The target is a MerR family transcriptional regulator from Pseudomonadota, possibly a single domain of it.

Target sequence: MTTHIAEGVWLNTSDICSFDHLVEVSGLTRDDLSDLIEAGIIEPSNQDPGNYFFYTHCIVIARTARRLRDDFELDSHGLALTLKLLDRIDRLETELADAQARLGMSRHAGR

Starting nanobody, numbered sequentially along the chain: QVQLVESGGGLVQPGRSLRLSCAASGYLFDIYNLAWYRQAPGKQRELVASIGWNLRINYADSVKGRFTISRDNGKNTVYLQMNSLKPEDTAVYYCNVLVYGYWGQGTQVTVSS

In silico complex, binder last:
């Protein structure tokens, strides 16, 4: 049995919610959410812009976005940049862990 | 600086379950990518499961279908639900923030008949 990391999946990908519900439960404005969708941070589950639906893991992303916006007083562009960087970090760390498993290397401790 | 405290380990029979918890301190828990590692005697530390800030999840092949990682950002806590435990799961389990590997003392899980 290999010890490499399997390709990632998102929690709660079987449940969906509407755009209006996402606004309600996240605490972001409709404009904030629209900006995150346009930036590719939050991806609808469907292709109908007049009636977007989202997997429920998007609720967590939206709530984290609200906290960052509020805690750091970010404008919409700063928020989008921050979330894109966080997403890139997650993907790079996942790729690194997978590469280390395929090479039989242990992950290096911090510092 | 992030502090991590693992709990929930113990001695159990094969086929039983345990739930590990990791209480985290530190600013902005919500943006951390969190993981559970384990280290059995004489073996290298290995990644068991990870959960990203965006709920993206990865599992080691050896635990897929038996273990479930989750997080509660309201409680600054990450969990590992371990079902259908096997003797091969015996190890010290560590909670970790992926970007920098701060390690606590871990929690011992022992699975034996």
């Amino acid at each position: 049995m290999t010890t490499h990391i399997a390709e990632g999946v998102w929690l709660n990908t079987s449940d969906i919610c509407s755009f209006d519900h996402l606004v309600e439960v996240s605490g972001l404005t409709r404009d904030d959410l629209s900006d995150l969708i346009e930036a590719g941070i939050i991806e609808p589950s469907n292709q109908d812009p007049g009636n977007y639906f989202f997997y429920t893991h998007c609720i967590v992303i939206a709530r984290t976005a609200r906290r960052l916006r509020d805690d750091f007083e970010l404008d919409s562009h700063g928020l989008a940049l921050t979330l894109k960087l966080l997403d890139r970090i997650d993907r790079l760390e996942t790729e690194l862990a997978d590469a280390q498993a395929r090479l039989g290397m242990s992950r290096h401790a911090g510092r | 600086q992030v502090q991590l405290v693992e709990s929930g380990g113990g001695l159990v029979q094969p086929g039983r379950s345990l739930r590990l918890s990791c209480a985290a301190s530190g600013y902005l828990f919500d943006i951390y990518n969190l993981a559970w590692y384990r280290q059995a005697p004489g073996k290298q530390r290995e990644l068991v499961a990870s959960i990203g800030w965006n709920l993206r999840i990865n599992y080691a092949d050896s635990v897929k279908g038996r273990f479930t990682i989750s997080r509660d950002n309201g409680k600054n806590t990450v969990y590992l639900q371990m079902n259908s435990l096997k003797p091969e799961d015996t190890a010290v389990y560590y909670c970790n923030v992926l970007v920098y590997g701060y390690w606590g003392q871990g929690t011992q899980v022992t699975v034996s008949s």

Every structure and effect described here comes from computational prediction, and none has been measured.

## Mutant 1: position 59

The binder takes tryptophan in place of Tyr59, a CDR2 residue with no lasting target contact. Put simply, it is predicted to stick about as tightly as before, so the starting nanobody remains the working design. Trp59 lies against the target's Val9 and forms a backbone-to-backbone hydrogen bond with Ala6, while the binder's Asp61 reaches His4. These loop contacts appear to add little.

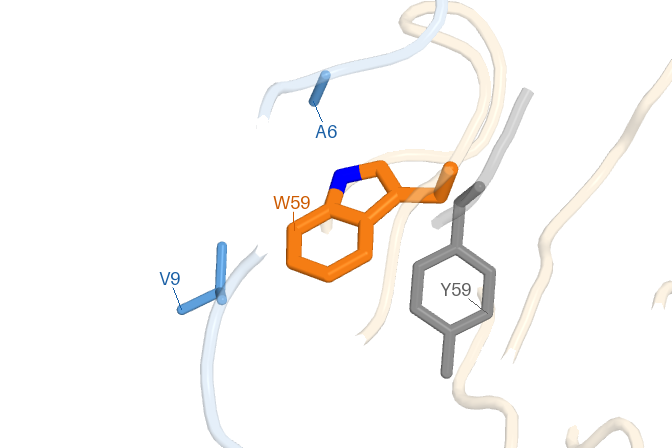
Tryptophan in place of Tyr59 near Ala6 and Val9, with the old side chain gray, the new one orange and target residues blue. Each close-up shows one of several predicted models, with close polar atoms joined by dashes; only those that persist from model to model count as bonds in the text.

## Mutant 2: position 56

Glycine goes in place of Arg56 in CDR2. The arginine makes a salt bridge with the target's Asp90 and a hydrogen bond to Thr94, though it sits near the like-charged Arg91. This change is expected to lower affinity and is dropped. Gly56 holds no contact, and the binder shifts, bringing its Asp30 against the target's Thr64. The lost polar bonds may matter, as may glycine's extra flexibility.

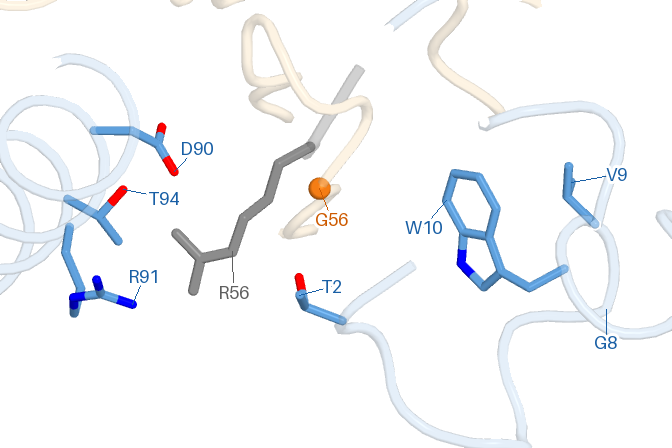
Glycine in place of Arg56, with the target's Trp10, Asp90, Arg91 and Thr94.

## Mutant 3: position 58

Leucine goes in place of Asn58, a CDR2 residue that only grazes the target's Glu7, Gly8 and Thr94. The thing to know is that it leaves the modelled interaction about the same, and it is not kept. Leu58 rests against Ile5, Glu7 and Thr94, a partly polar patch that may offer a hydrophobic side chain little reward.

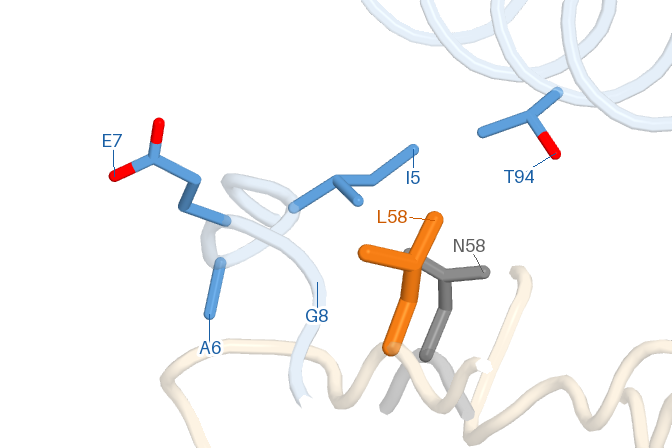
Leucine in place of Asn58, with the target's Ile5, Glu7, Gly8 and Thr94.

## Mutant 4: position 98

Tyrosine goes in place of Leu98, which leans from CDR3 onto the target's helical residue Glu93. Predicted binding is preserved, and the working design keeps leucine. Tyr98 meets the same glutamate, and its ring and hydroxyl find no new partner.

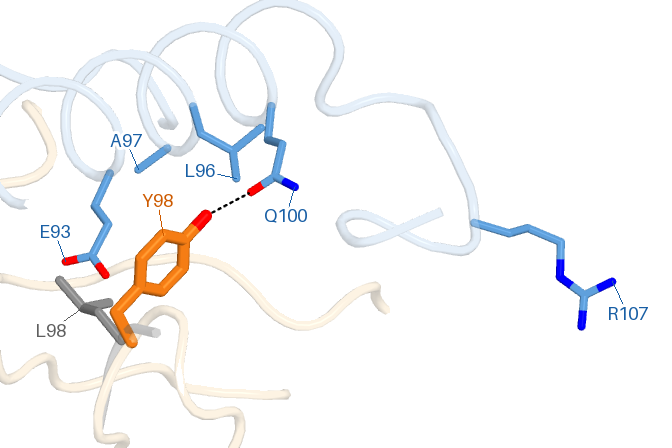
Tyrosine in place of Leu98, with the target's Glu93, Ala97 and Arg107.

## Mutant 5: position 99

Arginine goes in place of Val99 in CDR3. The valine touches the target's Glu93 and hydrogen-bonds to it through its own backbone. The change compromises predicted affinity and is discarded. Arg99 still touches Glu93, but the hydrogen bond is gone and no salt bridge replaces it. A long side chain may fit poorly this close to the helix.

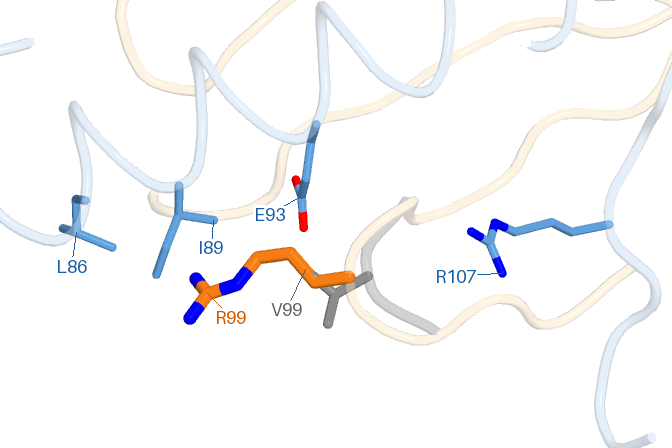
Arginine in place of Val99, with the target's Leu86, Ile89, Glu93 and Arg107.

## Mutant 6: position 57

Valine goes in place of Ile57, a CDR2 residue nestled against Leu11 in a target loop. The binder is predicted to hold on much as before, and the change is not adopted. Val57 trades Leu11 for Val9, which it both touches and joins in a backbone-to-backbone hydrogen bond. The exchange seems roughly even.

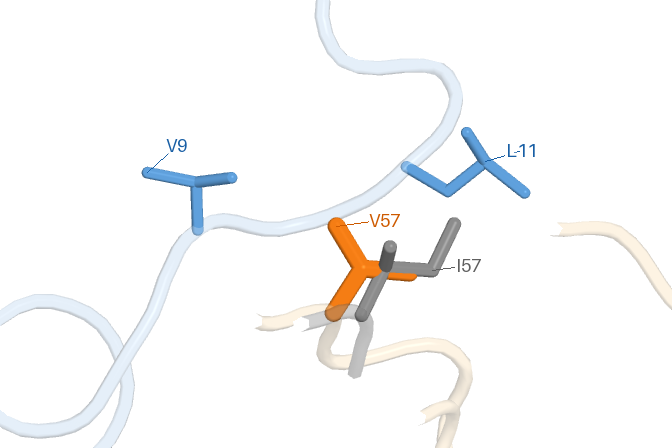
Valine in place of Ile57, with the target's Val9 and Leu11.

## Mutant 7: position 57

Threonine goes in place of Ile57, the neighbor of the target's Leu11. This is expected to leave affinity intact, and isoleucine stays. Thr57 has no persistent contact, which suggests that the hydrophobic contact here carries little of the interface.

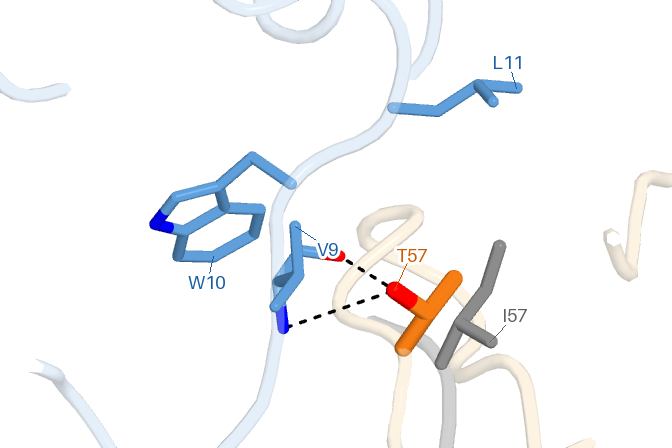
Threonine in place of Ile57, with the target's Val9, Trp10 and Leu11.

## Mutant 8: position 98

Lysine goes in place of Leu98, beside the target's Glu93. The modelled interaction is essentially unchanged, as is the working design. Lys98 lies along Glu93 without forming a salt bridge, and the binder's Asp61 picks up the target's His4. Leucine, tyrosine and lysine all make the same contact, so this position seems indifferent to their chemistry.

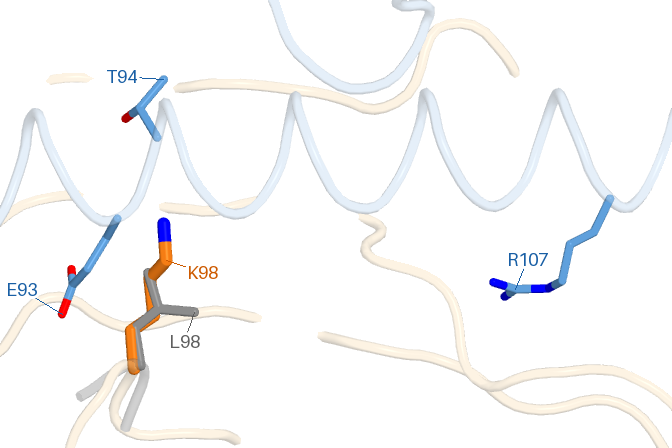
Lysine in place of Leu98, with the target's Glu93, Thr94 and Arg107.

## Mutant 9: position 53

Asparagine goes in place of Trp53 in CDR2. The tryptophan sits among the target's helical residues Ile61, Thr64, Leu83, Leu86 and Asp87, and hydrogen-bonds to the Leu86 backbone. Predicted binding is impaired, so tryptophan stays. Asn53 merely brushes Leu86 and Asp90. The binder shifts, its Asn54 hydrogen-bonding to Asp90 and its Arg56 forming a salt bridge with Asp87. These polar gains probably cannot replace a large ring in a mostly hydrophobic pocket.

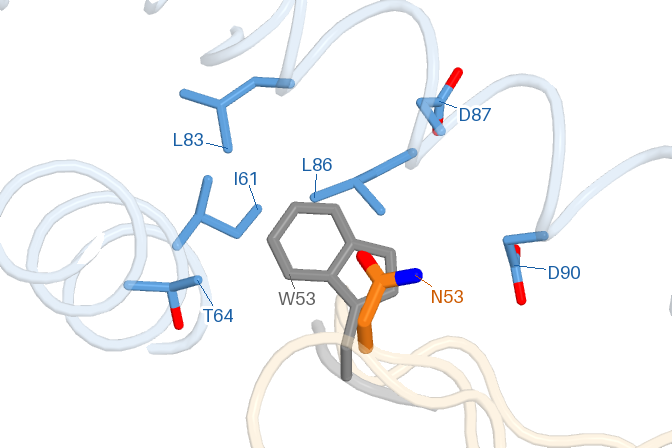
Asparagine in place of Trp53, with the target's Ile61, Thr64, Leu83, Leu86 and Asp87.

## Mutant 10: position 27

Valine goes in place of Tyr27, a CDR1 residue in light contact with the target's Asp71 and Phe72. The change reduces predicted affinity and is set aside. Val27 reaches neither residue. So faint a contact hardly explains the loss, though tyrosine may also help shape CDR1.

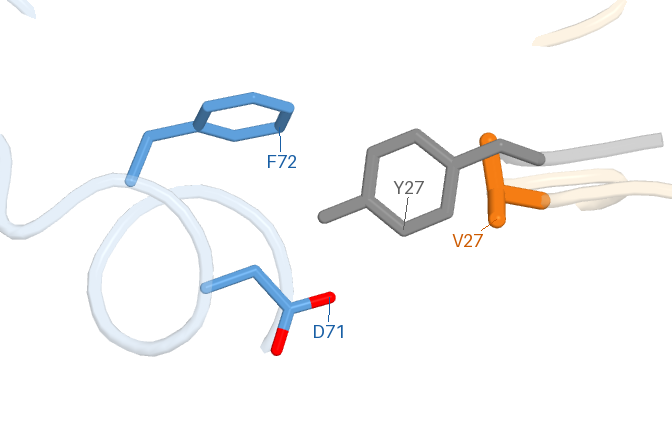
Valine in place of Tyr27, with the target's Asp71 and Phe72.

## Mutant 11: position 27

Isoleucine goes in place of Tyr27, which skims the target's Asp71 and Phe72. This binder is predicted to stick less tightly and is not carried forward. Ile27 makes no stable contact, although the binder's Asn33 gains a hydrogen bond to the target's Asp90. As with valine, a branched aliphatic side chain seems a poor substitute for tyrosine's reach and ring.

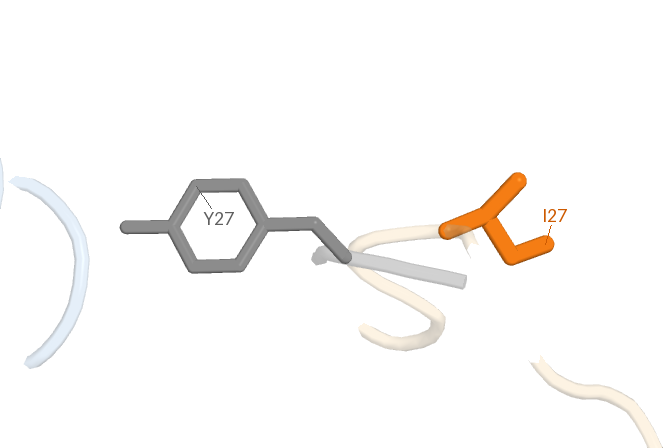
Isoleucine in place of Tyr27, with the old binder overlaid on the new pose and no target residue near enough to draw.

## Mutant 12: position 30

Valine goes in place of Asp30, a CDR1 residue that lies against the target's Arg67 and forms a salt bridge with it. This is expected to lower affinity sharply, and aspartate stays. The mutant cannot be placed reliably on the target, so its contacts are unknown. Valine can neither pair charges nor hydrogen-bond through its side chain, and such polar bonds may anchor CDR1.

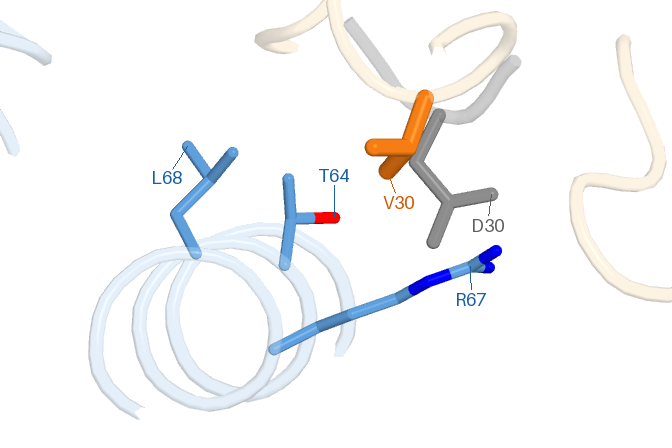
Valine in place of Asp30, with the target's Thr64, Arg67 and Leu68.

## Mutant 13: position 28

Glycine goes in place of Leu28, which rests in CDR1 against the target's Phe72. The change strengthens the modelled interaction, and this mutant becomes the working design. Gly28 only grazes Arg67, but the binder's Asp30 gains a hydrogen bond to Thr64 and its framework residue Gln44 meets Gly104. Less bulk and a freer backbone may let CDR1 settle better against the helix.

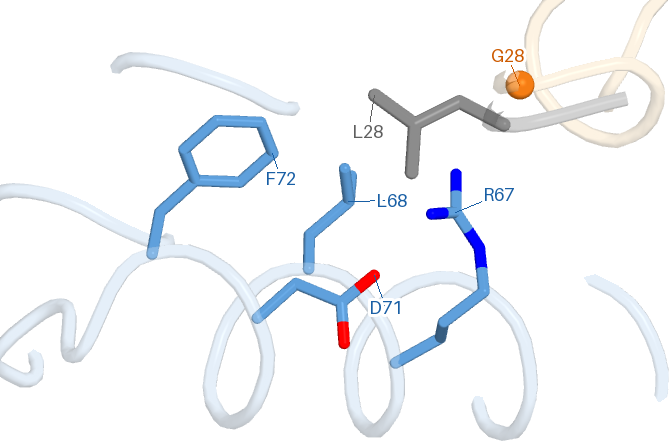
Glycine in place of Leu28, with the target's Arg67, Leu68, Asp71 and Phe72.

## Mutant 14: positions 31, 52 and 59

This mutant has leucine in place of Ile31, proline in place of Gly52 and phenylalanine in place of Tyr59. In the working design, Ile31 of CDR1 contacts the target's Leu68 and Leu86. In CDR2, Gly52 brushes Asp90, and Tyr59 shares a backbone hydrogen bond with Ala6.

Predicted binding is severely impaired, and none of the changes is kept. No dependable binding arrangement emerges. Proline could distort the backbone beside Trp53, or leucine could fit its hydrophobic patch less well, but no single change can be blamed.

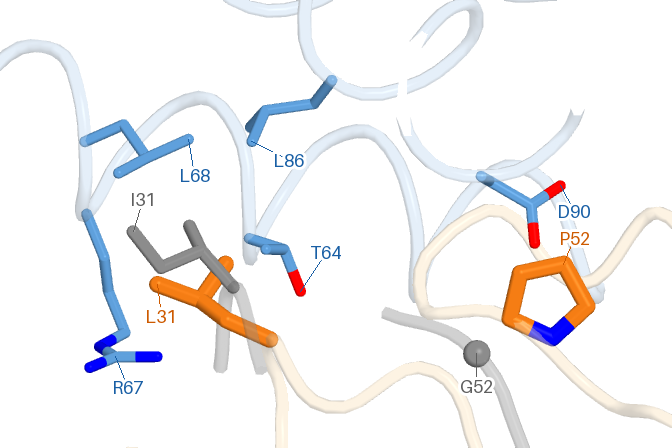
Leucine in place of Ile31 and proline in place of Gly52, with the target's Leu68, Leu86 and Asp90.

## Mutant 15: position 56

Valine goes in place of Arg56, which now touches the target's Trp10 as well as bonding to Asp90 and Thr94 near Arg91. The change boosts predicted affinity and joins Gly28 in the working design.

Val56 has no lasting contact, and the binder shifts. Its Trp53 gives up the hydrogen bond to Leu86 for one to Asp87 and another, through its backbone, to Asp90. Its Asp30 no longer lies snugly against Arg67, and its Asn33 loses a hydrogen bond to Glu93. These trades do not clearly explain the gain. Glycine also removed the charge near Arg91 yet fared worse, so valine's stiffer backbone or the presence of Gly28 may make the difference.

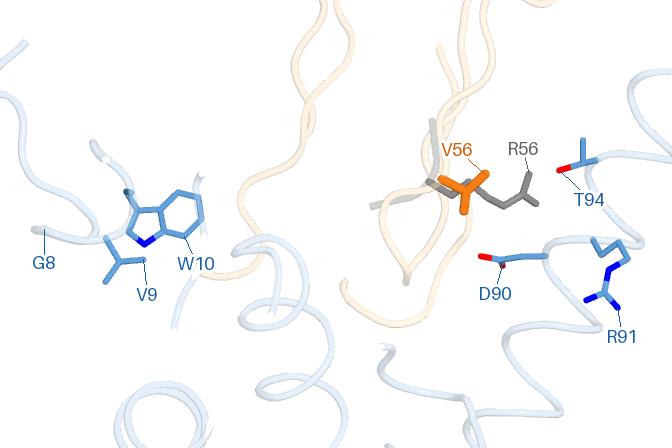
Valine in place of Arg56, with the target's Trp10, Asp90, Arg91 and Thr94.

## Mutant 16: positions 32, 56 and 99

This mutant has lysine in place of Tyr32 in CDR1, arginine back in place of Val56 and serine in place of Val99. Neither Tyr32 nor Val56 holds a target contact, while Val99 lies against Glu93, Leu96 and Ala97. Put simply, the binder is predicted to stick more tightly, and all three changes are kept.

Lys32 makes no steady contact. Arg56 regains Trp10, Asp90 and Thr94, and Ser99 hydrogen-bonds to the backbone of Glu93 and Ala97 while touching Leu96. The binder shifts again: Asp30 recovers its fit against Arg67, Asn33 its bond to Glu93, and Leu55 pairs backbones with the target's Leu11. Trp53 loses its contact with Asp87 and its bond to Asp90. A small hydroxyl side chain plausibly suits the helix where arginine did not, but the credit cannot be divided among the changes.

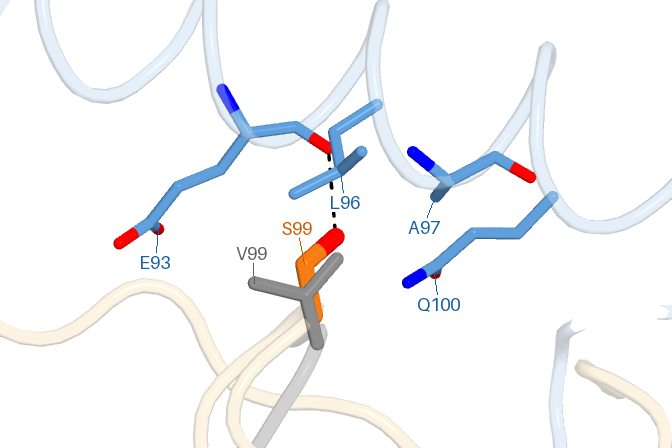
Serine in place of Val99, with the target's Glu93, Leu96 and Ala97.

## What the target wants

Mutant 16 is the best design overall, predicted with a confident interface to bind far better than the start. It differs from the start by Gly28, Lys32 and Ser99.

Final sequence: QVQLVESGGGLVQPGRSLRLSCAASGYGFDIKNLAWYRQAPGKQRELVASIGWNLRINYADSVKGRFTISRDNGKNTVYLQMNSLKPEDTAVYYCNVLSYGYWGQGTQVTVSS

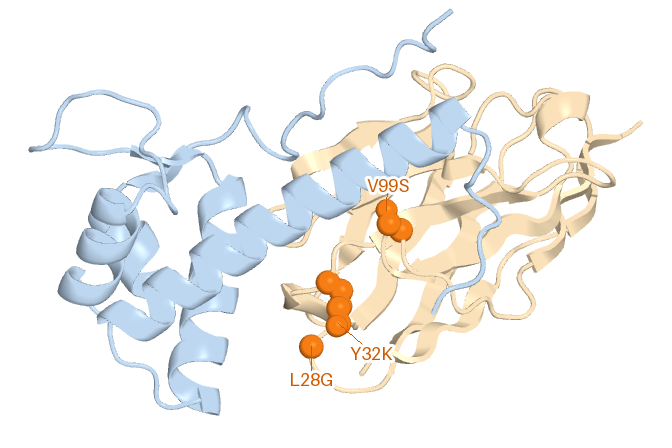
The final complex, with the target pale blue, the binder pale orange and side chains that differ from the start as orange spheres.

The predictions favor a hydrophobic center, with a large aromatic at binder position 53 against the target's Ile61, Thr64, Leu83 and Leu86. Beside it, the binder's Ile31 covers Leu68 and Leu86, and its Leu55 covers Leu11, His57 and Val60, though neither was changed alone.

Around that center they favor polar anchors: aspartate at binder position 30 for Arg67 and Thr64, and tyrosine at 27, which in the final design hydrogen-bonds to Arg67 and Asp71. Glycine is preferred to leucine at 28. Serine at 99 fits the helix at Glu93 and Ala97, though its own contribution is unproven. Position 56 can take arginine, paired with Asp90, or valine, with a shifted binder. Positions 57, 58, 59 and 98 tolerate the single changes tried without gaining from them.

The predictions argue against valine at 30, valine or isoleucine at 27, asparagine at 53, glycine at 56, arginine at 99, and the combination of Leu31, Pro52 and Phe59.